Designing a minibinder for a YtkA-like domain

The target is a YtkA-like domain-containing protein from Pseudomonadota.

Target sequence: MKPFWLLAAMATLLTAPLAAQAEDHTGHTMPGMNHGADPHASHGQTGMFMRTVEVDGIAVTFHVMPTTPDMDHGGTHNLMVKFAQGGGEVMPTGANSKVIHPGDVEESHMLMKMGGWWMAGYDLSAQGAHQIMVLFMTDDGAKHFTGIWYPNEP

Starting binder sequence: SPNMTIAELKKRLAELEVLITRNFNRFFRAVKRGSSPSDAREAAEAFARYEAYTDEYLVLEADLAAKQ

Co-folded model of the target and the binder:
């Protein structure tokens, strides 16, 4: 059984030029990416992963949840991303994601809009650090790139 | 909230984690069923609650971080 948002993960038409520009901005996504002066300690105790980083004045919130057995839909985890600026919601015109898993294995999915969130499924079950990245375009045509490590930095 | 203690913030954040997870799961179950108007209404309600609880969570998380 496949979730409808995973069926739209054919991002090749939209991601090729974005991925190339994202590679040019990899310095913003490497180790040392904004982990918010270490507020994540309380997140680790609750088991819920929710992290916010800032890029170009835009707050990008990453919410990662494991799937349940009755939600098995092509990944072990759900990635949810939300964009905000100046206390208000930002709505990208498009957003793509990439994960580099332990062992340098890459997985990429277009994020599908769901209300104020953007979502894709990923297999994040491998032990080690996964680098989760997002490339998104705002309505002025600008491209923005950021990321975080899940569940922790290497 | 500037008036909440660290202990109160941690308690509410833990409650919100449960509510966020519950409503996210409700949403996906209703979408997976997808066969009736009541399933569509439940999915919409569940996602609206997920959004509201995540909004509150982010505000309180920032409040907690500011006190530590």
């Amino acid at each position: 059984m496949k979730p409808f948002w995973l069926l739209a993960a054919m991002a090749t038409l939209l991601t090729a030029p974005l991925a190339a520009q994202a590679e040019d901005h990899t310095g913003h996504t490497m180790p040392g990416m904004n982990h918010g002066a270490d507020p994540h300690a309380s997140h680790g105790q609750t088991g819920m992963f929710m992290r916010t980083v800032e890029v170009d004045g835009i707050a990008v919130t990453f919410h990662v949840m494991p799937t349940t057995p009755d939600m098995d839909h092509g990944g072990t985890h759900n990635l949810m991303v939300k964009f905000a600026q100046g206390g208000g919601e930002v709505m990208p015109t498009g957003a793509n994601s990439k994960v580099i898993h332990p062992g340098d294995v890459e997985e990429s999915h277009m994020l599908m809009k769901m209300g104020g969130w953007w979502m894709a499924g990923y297999d994040l079950s491998a032990q080690g650090a996964h680098q989760i990245m997002v490339l998104f375009m705002t309505d002025d045509g600008a491209k923005h790139f950021t990321g975080i490590w899940y569940p922790n930095e290497p | 909230s500037p008036n909440m203690t660290i202990a109160e913030l941690k308690k509410r954040l833990a409650e919100l984690e449960v509510l966020i997870t519950r409503n996210f799961n409700r949403f996906f179950r209703a979408v997976k069923r997808g066969s009736s108007p009541s399933d569509a209404r439940e999915a919409a309600e569940a996602f609206a609650r997920y959004e509201a609880y995540t909004d509150e969570y982010l505000v309180l998380e920032a409040d907690l971080a500011a006190k530590q």

Every structure and binding outcome described here comes from computation, not from experiment.

1. What does T21V do on the binder's first helix, where Thr21 only grazes the target's Met65? Predicted binding is unchanged, and the starting sequence remains the working design. Val21 makes the same glancing contact, so trading a hydroxyl for a methyl probably adds little buried surface.

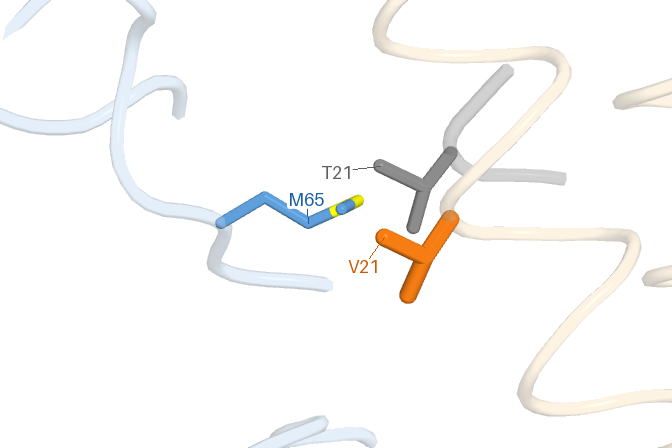
T21V beside the target's Met65, with the old side chain in gray, the new one in orange and target residues in blue. The close-ups each come from a single predicted structure, whose polar contacts are dashed; the text follows the consensus of the predictions, so the two can differ.

2. How does Y50I+E51Y fare on the second helix? The binder's Tyr50 hydrogen-bonds to the target's His63 and rests against His63, Met80 and Trp117, while its Glu51 bonds to the target's Gly116 backbone and touches Trp117. Predicted binding is greatly reduced, and the pair is dropped. No reliable bound structure emerges. The changes remove both hydrogen-bonding groups that made those links, a plausible cause, though their effects cannot be separated.

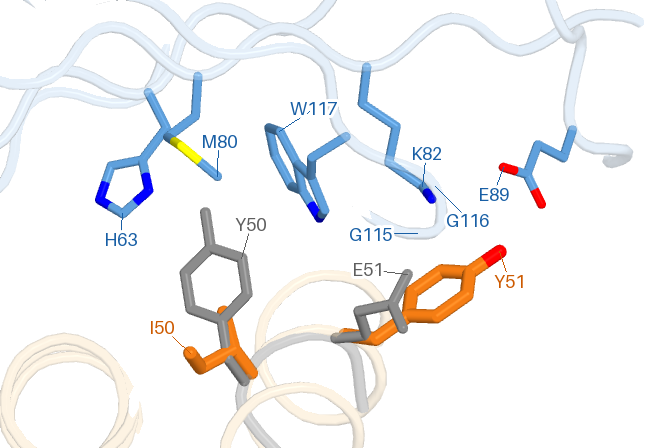
Y50I+E51Y laid onto the earlier pose, near the target's His63, Met80, Gly116 and Trp117.

3. What about R29N, at a first-helix arginine that just brushes the target's Asp70? The variant is expected to be a much weaker binder and is set aside. It cannot be placed on the target with confidence, which so slight a contact does not explain. One possibility is that arginine's positive charge attracts the target's acidic Asp70 and Asp72 from a distance.

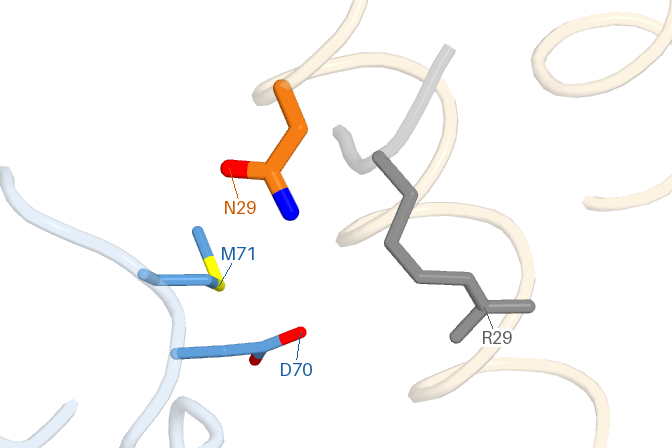
R29N next to the target's Asp70 and Met71.

4. What happens with F27Y+R29L, given that the binder's Phe27 lies against the target's Met114 and its Arg29 skims the target's Asp70? The pair is predicted to impair binding and is not kept. The bound arrangement is uncertain. Arginine's charge is lost again, and a hydroxyl enters a nonpolar contact; either could be responsible.

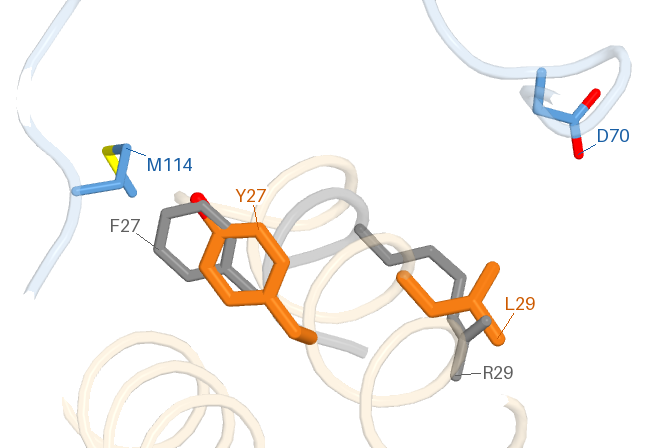
F27Y+R29L with the target's Met114 and Asp70.

5. How does Y50H turn out, exchanging one ring for another where the binder's Tyr50 bonds to the target's His63 and also touches Met80 and Trp117? Predicted binding is sharply reduced, so tyrosine stays. The variant has no dependable placement. Histidine is shorter and more polar, and probably cannot both cover the hydrophobic patch and reach the hydrogen-bond partner.

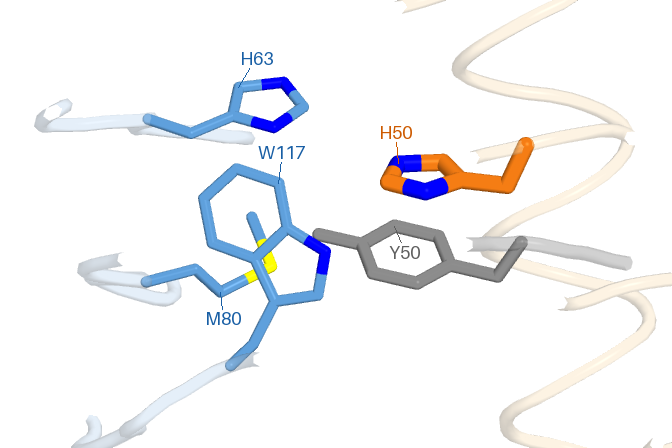
Y50H among the target's His63, Met80 and Trp117.

6. What follows from E17R+Y57L, one change on each helix? The binder's Glu17 touches the target's Thr46 and Met48, hydrogen-bonding to the first and to the backbone of the second, while its Tyr57 covers the target's Met48 and Met50. A far weaker binder is expected, and neither change is retained. New contacts cannot be assigned. Reversing a charge at a hydrogen-bonded site and removing a ring from two methionines could each be costly.

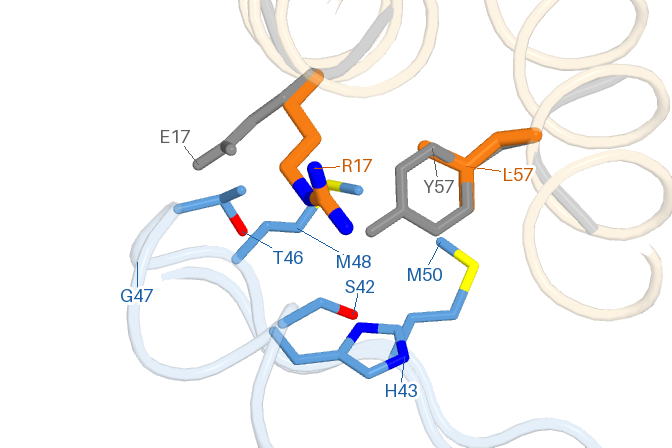
E17R+Y57L overlaid on the earlier pose, with the target's Thr46, Met48 and Met50.

7. What is the effect of N25D+L64I, when the binder's Asn25 on the first helix meets the target's Met71 and its Leu64 on the second has no lasting contact? The pair is predicted to impair binding severely and is discarded. The complex cannot be modelled reliably. A new negative charge near the target's acidic loop is a reasonable suspect, but an effect of isoleucine on the helix cannot be excluded.

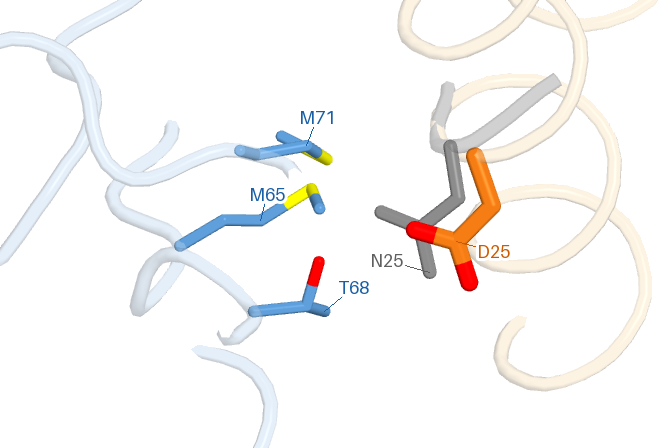
N25D laid onto the earlier pose beside the target's Met65, Thr68 and Met71.

8. Where does F27W+Y50I lead, enlarging the binder's ring on the target's Met114 and replacing the one on His63, Met80 and Trp117? Predicted binding is heavily reduced, and the working design stands. No clear binding mode appears. Every variant so far that lacks Tyr50 fares badly, so its loss may be enough, leaving the effect of tryptophan unknown.

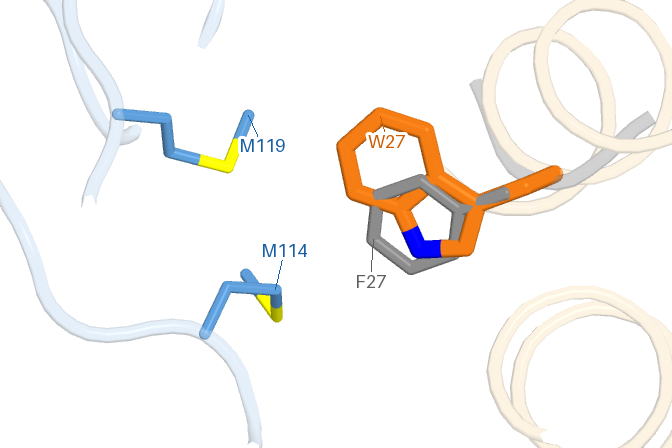
F27W overlaid on the earlier pose, near the target's Met114 and Met119.

9. What does F47Q do on the second helix, where the binder's Phe47 nestles against the target's Met80, Met114 and Trp117? This variant is expected to be a much weaker binder, so phenylalanine remains. Its position on the target is unresolved. A flexible, polar amide is probably a poor substitute for a flat nonpolar ring among methionines and a tryptophan.

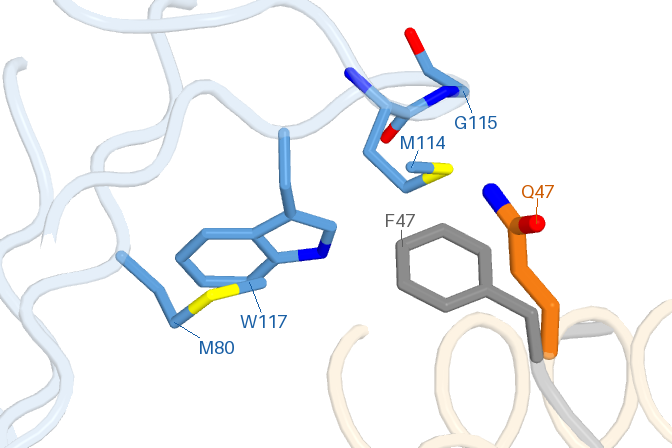
F47Q laid onto the earlier pose among the target's Met80, Met114 and Trp117.

10. How does E17M fare, putting a nonpolar chain where the binder's Glu17 touches and hydrogen-bonds to the target's Thr46 and Met48? It is predicted to impair binding greatly and is dropped. There is no trustworthy complex to inspect. Methionine has similar reach but cannot reproduce a carboxylate's hydrogen bonds, which suggests that polarity or charge matters here.

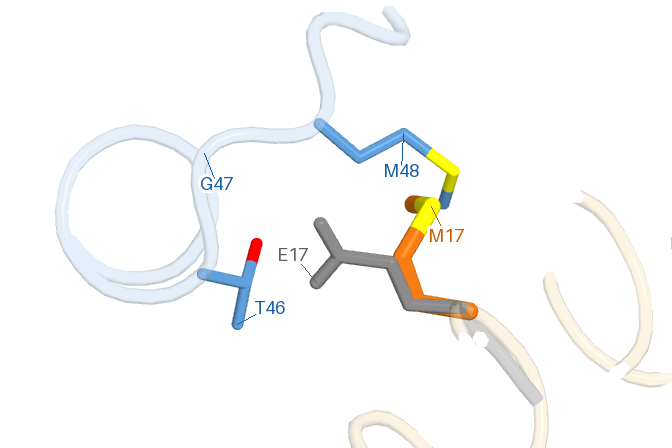
E17M overlaid on the earlier pose by the target's Thr46, Gly47 and Met48.

11. What comes of D39N+E61D, toward opposite ends of the second helix? The binder's Asp39 has no regular partner, and its Glu61 leans on the target's His43. Predicted binding is improved, and both changes enter the working design. The binder shifts, and Asp61 now touches and hydrogen-bonds to the target's His40, while Asn39 still makes no lasting contact. The shorter acid may suit that histidine, though removing a negative charge at position 39 could also contribute.

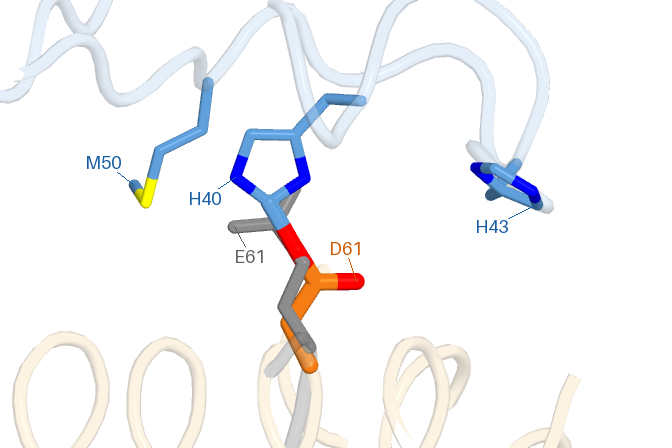
E61D with the target's His40, His43 and Met50.

12. What does E17V+F27Y do to this working design, in which Glu17 hydrogen-bonds to the target's Thr46 and Met48 backbone, and Phe27 rests on the target's Met114? Predicted binding is reduced, so the pair is left behind. In a shifted pose, Val17 still touches Met48 and Tyr27 still touches Met114, and the binder's Asp55 gains a salt bridge to the target's Lys82. The lost hydrogen bonds at position 17 may outweigh that gain, although the added hydroxyl could share the blame.

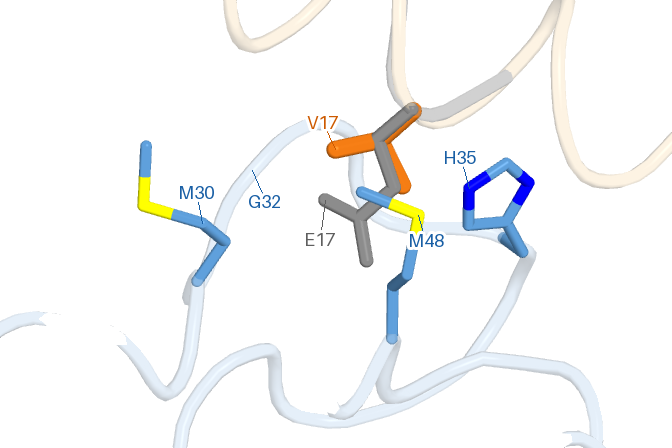
E17V, with the old binder laid onto the new pose, near the target's His35 and Met48.

13. What happens with A52E, at a second-helix alanine that has no steady contact with the target? Predicted binding is essentially unchanged, and the change is not adopted. The binder moves, but Glu52 finds no partner either, which probably explains the lack of effect.

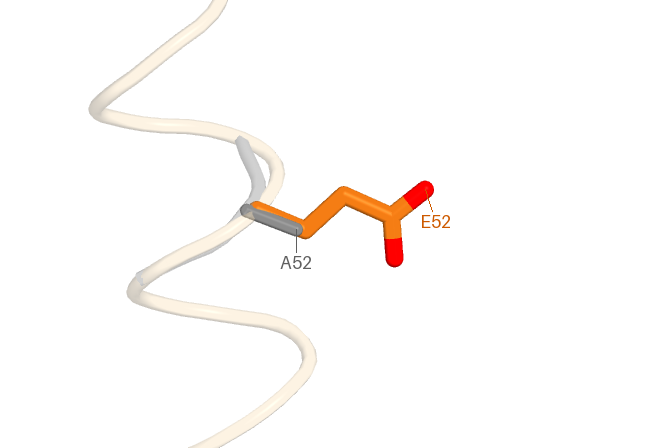
A52E, with the old binder laid onto the new pose and no target residue close enough to draw.

14. How does L58F turn out on the second helix, where the binder's Leu58 sits against the target's Met50 and Thr61? The result is expected to be a far weaker binder, and leucine is retained. No convincing bound structure is found. Both target residues lie in strands, which may have little freedom to make room for a larger, rigid ring.

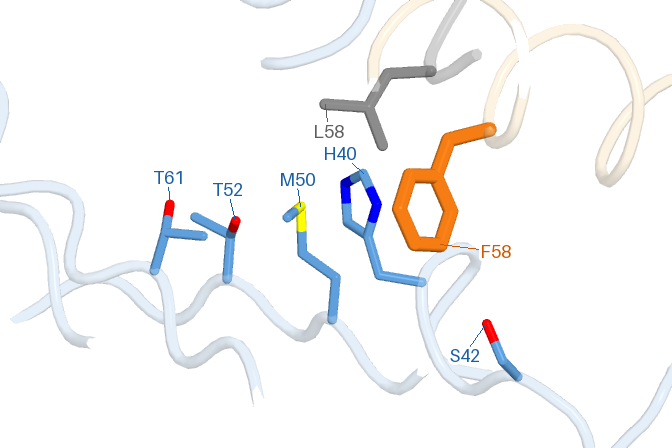
L58F near the target's Met50, Thr52 and Thr61.

15. And A62K, late in the second helix, where the binder's Ala62 has no consistent contact? It leaves predicted binding about the same, so the working design keeps alanine. The pose shifts without Lys62 engaging the target, and the new charge presumably stays in solvent.

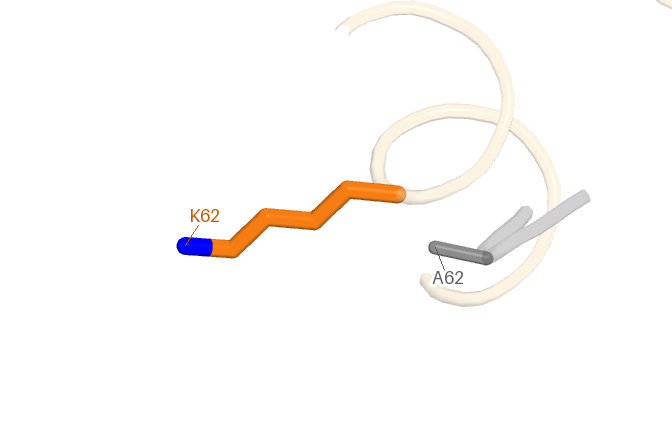
A62K, with no target residue near enough to be shown.

16. What results from T21V+F28Q on the first helix, where Thr21 now rests on the target's Met65 and Phe28 on its Met71 and Met119? The variant is expected to be a stronger binder and becomes the working design. Val21 keeps Met65, while Gln28 keeps Met71 and adds a hydrogen bond to the target's Asn78. As the binder resettles, its Phe24 reaches Met119 and its Lys32 reaches Met71, but its Phe47 and Tyr50 leave the target's Met80. Glutamine's amide can pair with asparagine's, and T21V alone is neutral in round 1, so Gln28 is the likelier contributor. That round uses a different background, however, so the gain belongs to the pair.

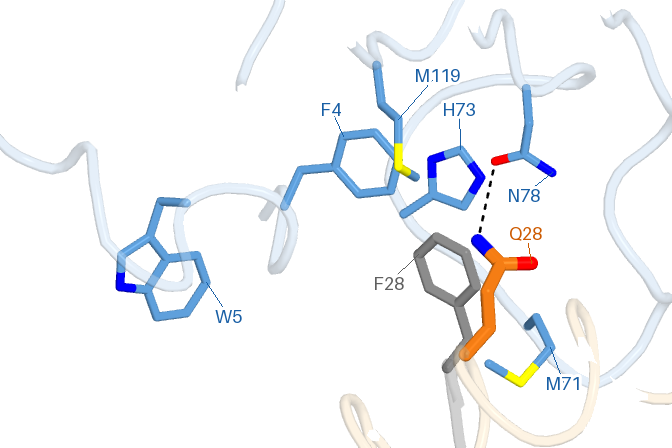
F28Q among the target's Met71, His73, Asn78 and Met119.

17. What does E51D do, shortening the binder's acid that hydrogen-bonds to the backbone of the target's Gly116? Predicted binding is greatly reduced, and glutamate stays. Asp51 trades that bond for a salt bridge to the target's Lys82 and a hydrogen bond to Trp117. The pose shifts, returning the binder's Phe47 and Tyr50 to the target's Met80 and its Thr54 to the target's Met50. These added contacts do not explain the loss; perhaps glutamate's reach to Gly116 holds a more favorable overall orientation.

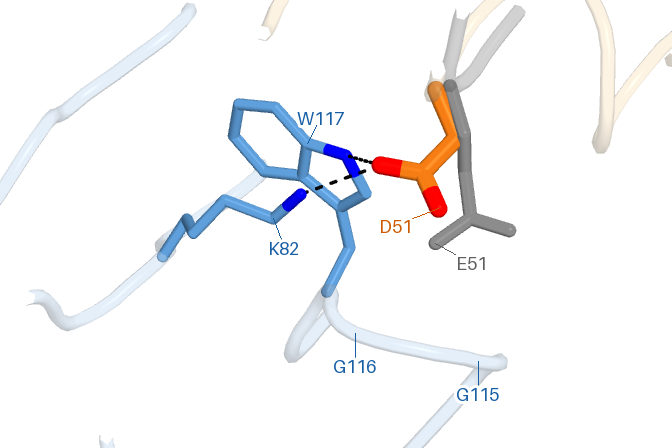
E51D beside the target's Lys82, Gly116 and Trp117.

18. How does A52E fare on the present working design, whose Ala52 has no stable partner on the target? This time it is predicted to improve binding, and it is carried forward. Glu52 makes no steady contact itself, but the binder's Asp55, one helical turn away, gains a salt bridge to the target's Lys82. The effect seems indirect, perhaps through added negative charge near that lysine. Since the same change is neutral in round 13, it may depend on the pose that comes with T21V+F28Q.

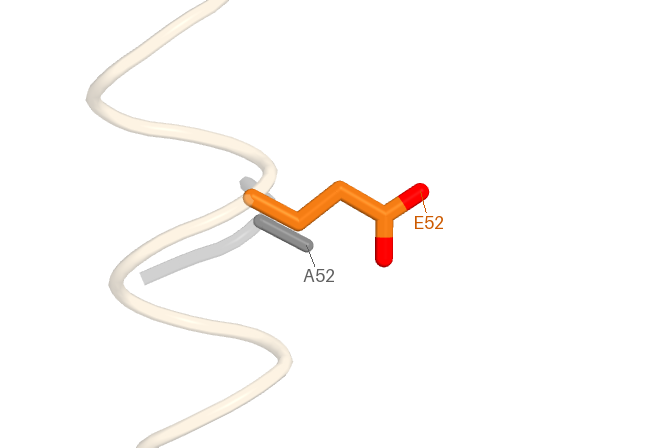
A52E, with no target residue within drawing distance.

19. What is the effect of Y50P+Y57W? The binder's Tyr50 bonds to the target's His63 and lies against His63 and Trp117, while its Tyr57 spans the target's Met48 and Met50. The pair is predicted to impair binding severely and is rejected. Its contacts cannot be read with confidence. Proline removes the aromatic ring and hydroxyl and tends to break a helix, a likely cause, though tryptophan's bulk may add to it.

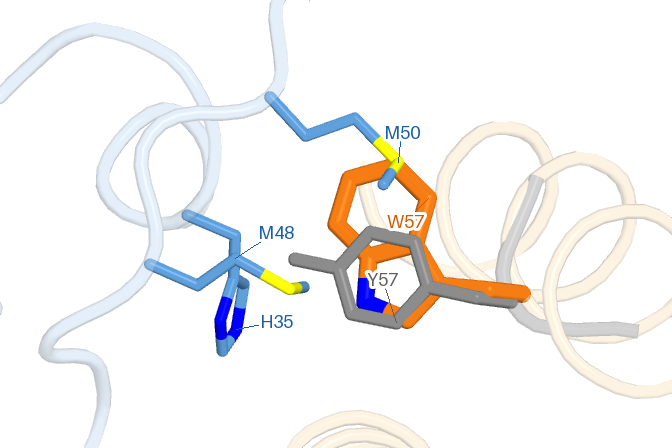
Y57W laid onto the earlier pose, near the target's His35, Met48 and Met50.

The best design is the working design from round 18, which carries T21V+F28Q+D39N+A52E+E61D. It is expected to be a much stronger binder than the starting sequence, and its interface is modelled with confidence.

Final binder sequence: SPNMTIAELKKRLAELEVLIVRNFNRFQRAVKRGSSPSNAREAAEAFARYEEYTDEYLVLDADLAAKQ

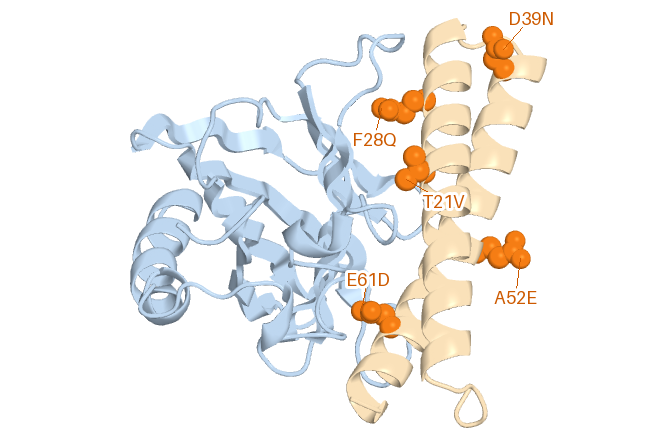
The whole final complex, with the target in pale blue, the binder in pale orange and side chains that differ from the start as orange spheres.

For this target, the predictions favor two helices that lay nonpolar side chains across a methionine-rich surface. On the first, Ile20 and Val21 meet the target's Met48 and Met65, Phe24 covers its Met65, Asn78, Met80 and Met119, and Phe27 meets its Met114. On the second, Phe47 covers the target's Met114, Trp117 and Met119, Tyr57 its Met48 and Met50, and Leu58 its Met50 and Thr61. Tyr50 both packs against the target's Trp117 and bonds to its His63, and every variant lacking it is predicted to bind far more weakly. Ile20 and Phe24 are never varied, so their roles rest on modelled contacts alone.

Around this core, the predictions favor polar side chains of suitable reach: Gln28 for the target's Asn78, Glu51 for its Gly116 backbone, Asp55 for its Lys82 with Glu52 nearby, and basic Arg29 and Lys32 by its Asp70 and Met71. They also favor keeping Glu17, although in the final model it only packs against the target's Met48. The binder's Asp61 likewise no longer shows its bond to the target's His40, so these particular hydrogen bonds are uncertain anchors. The predictions argue against a polar amide at binder position 47, replacing tyrosine at 50, a shorter acid at 51, a bulky ring at 58, and removing the charge at 17 or 29.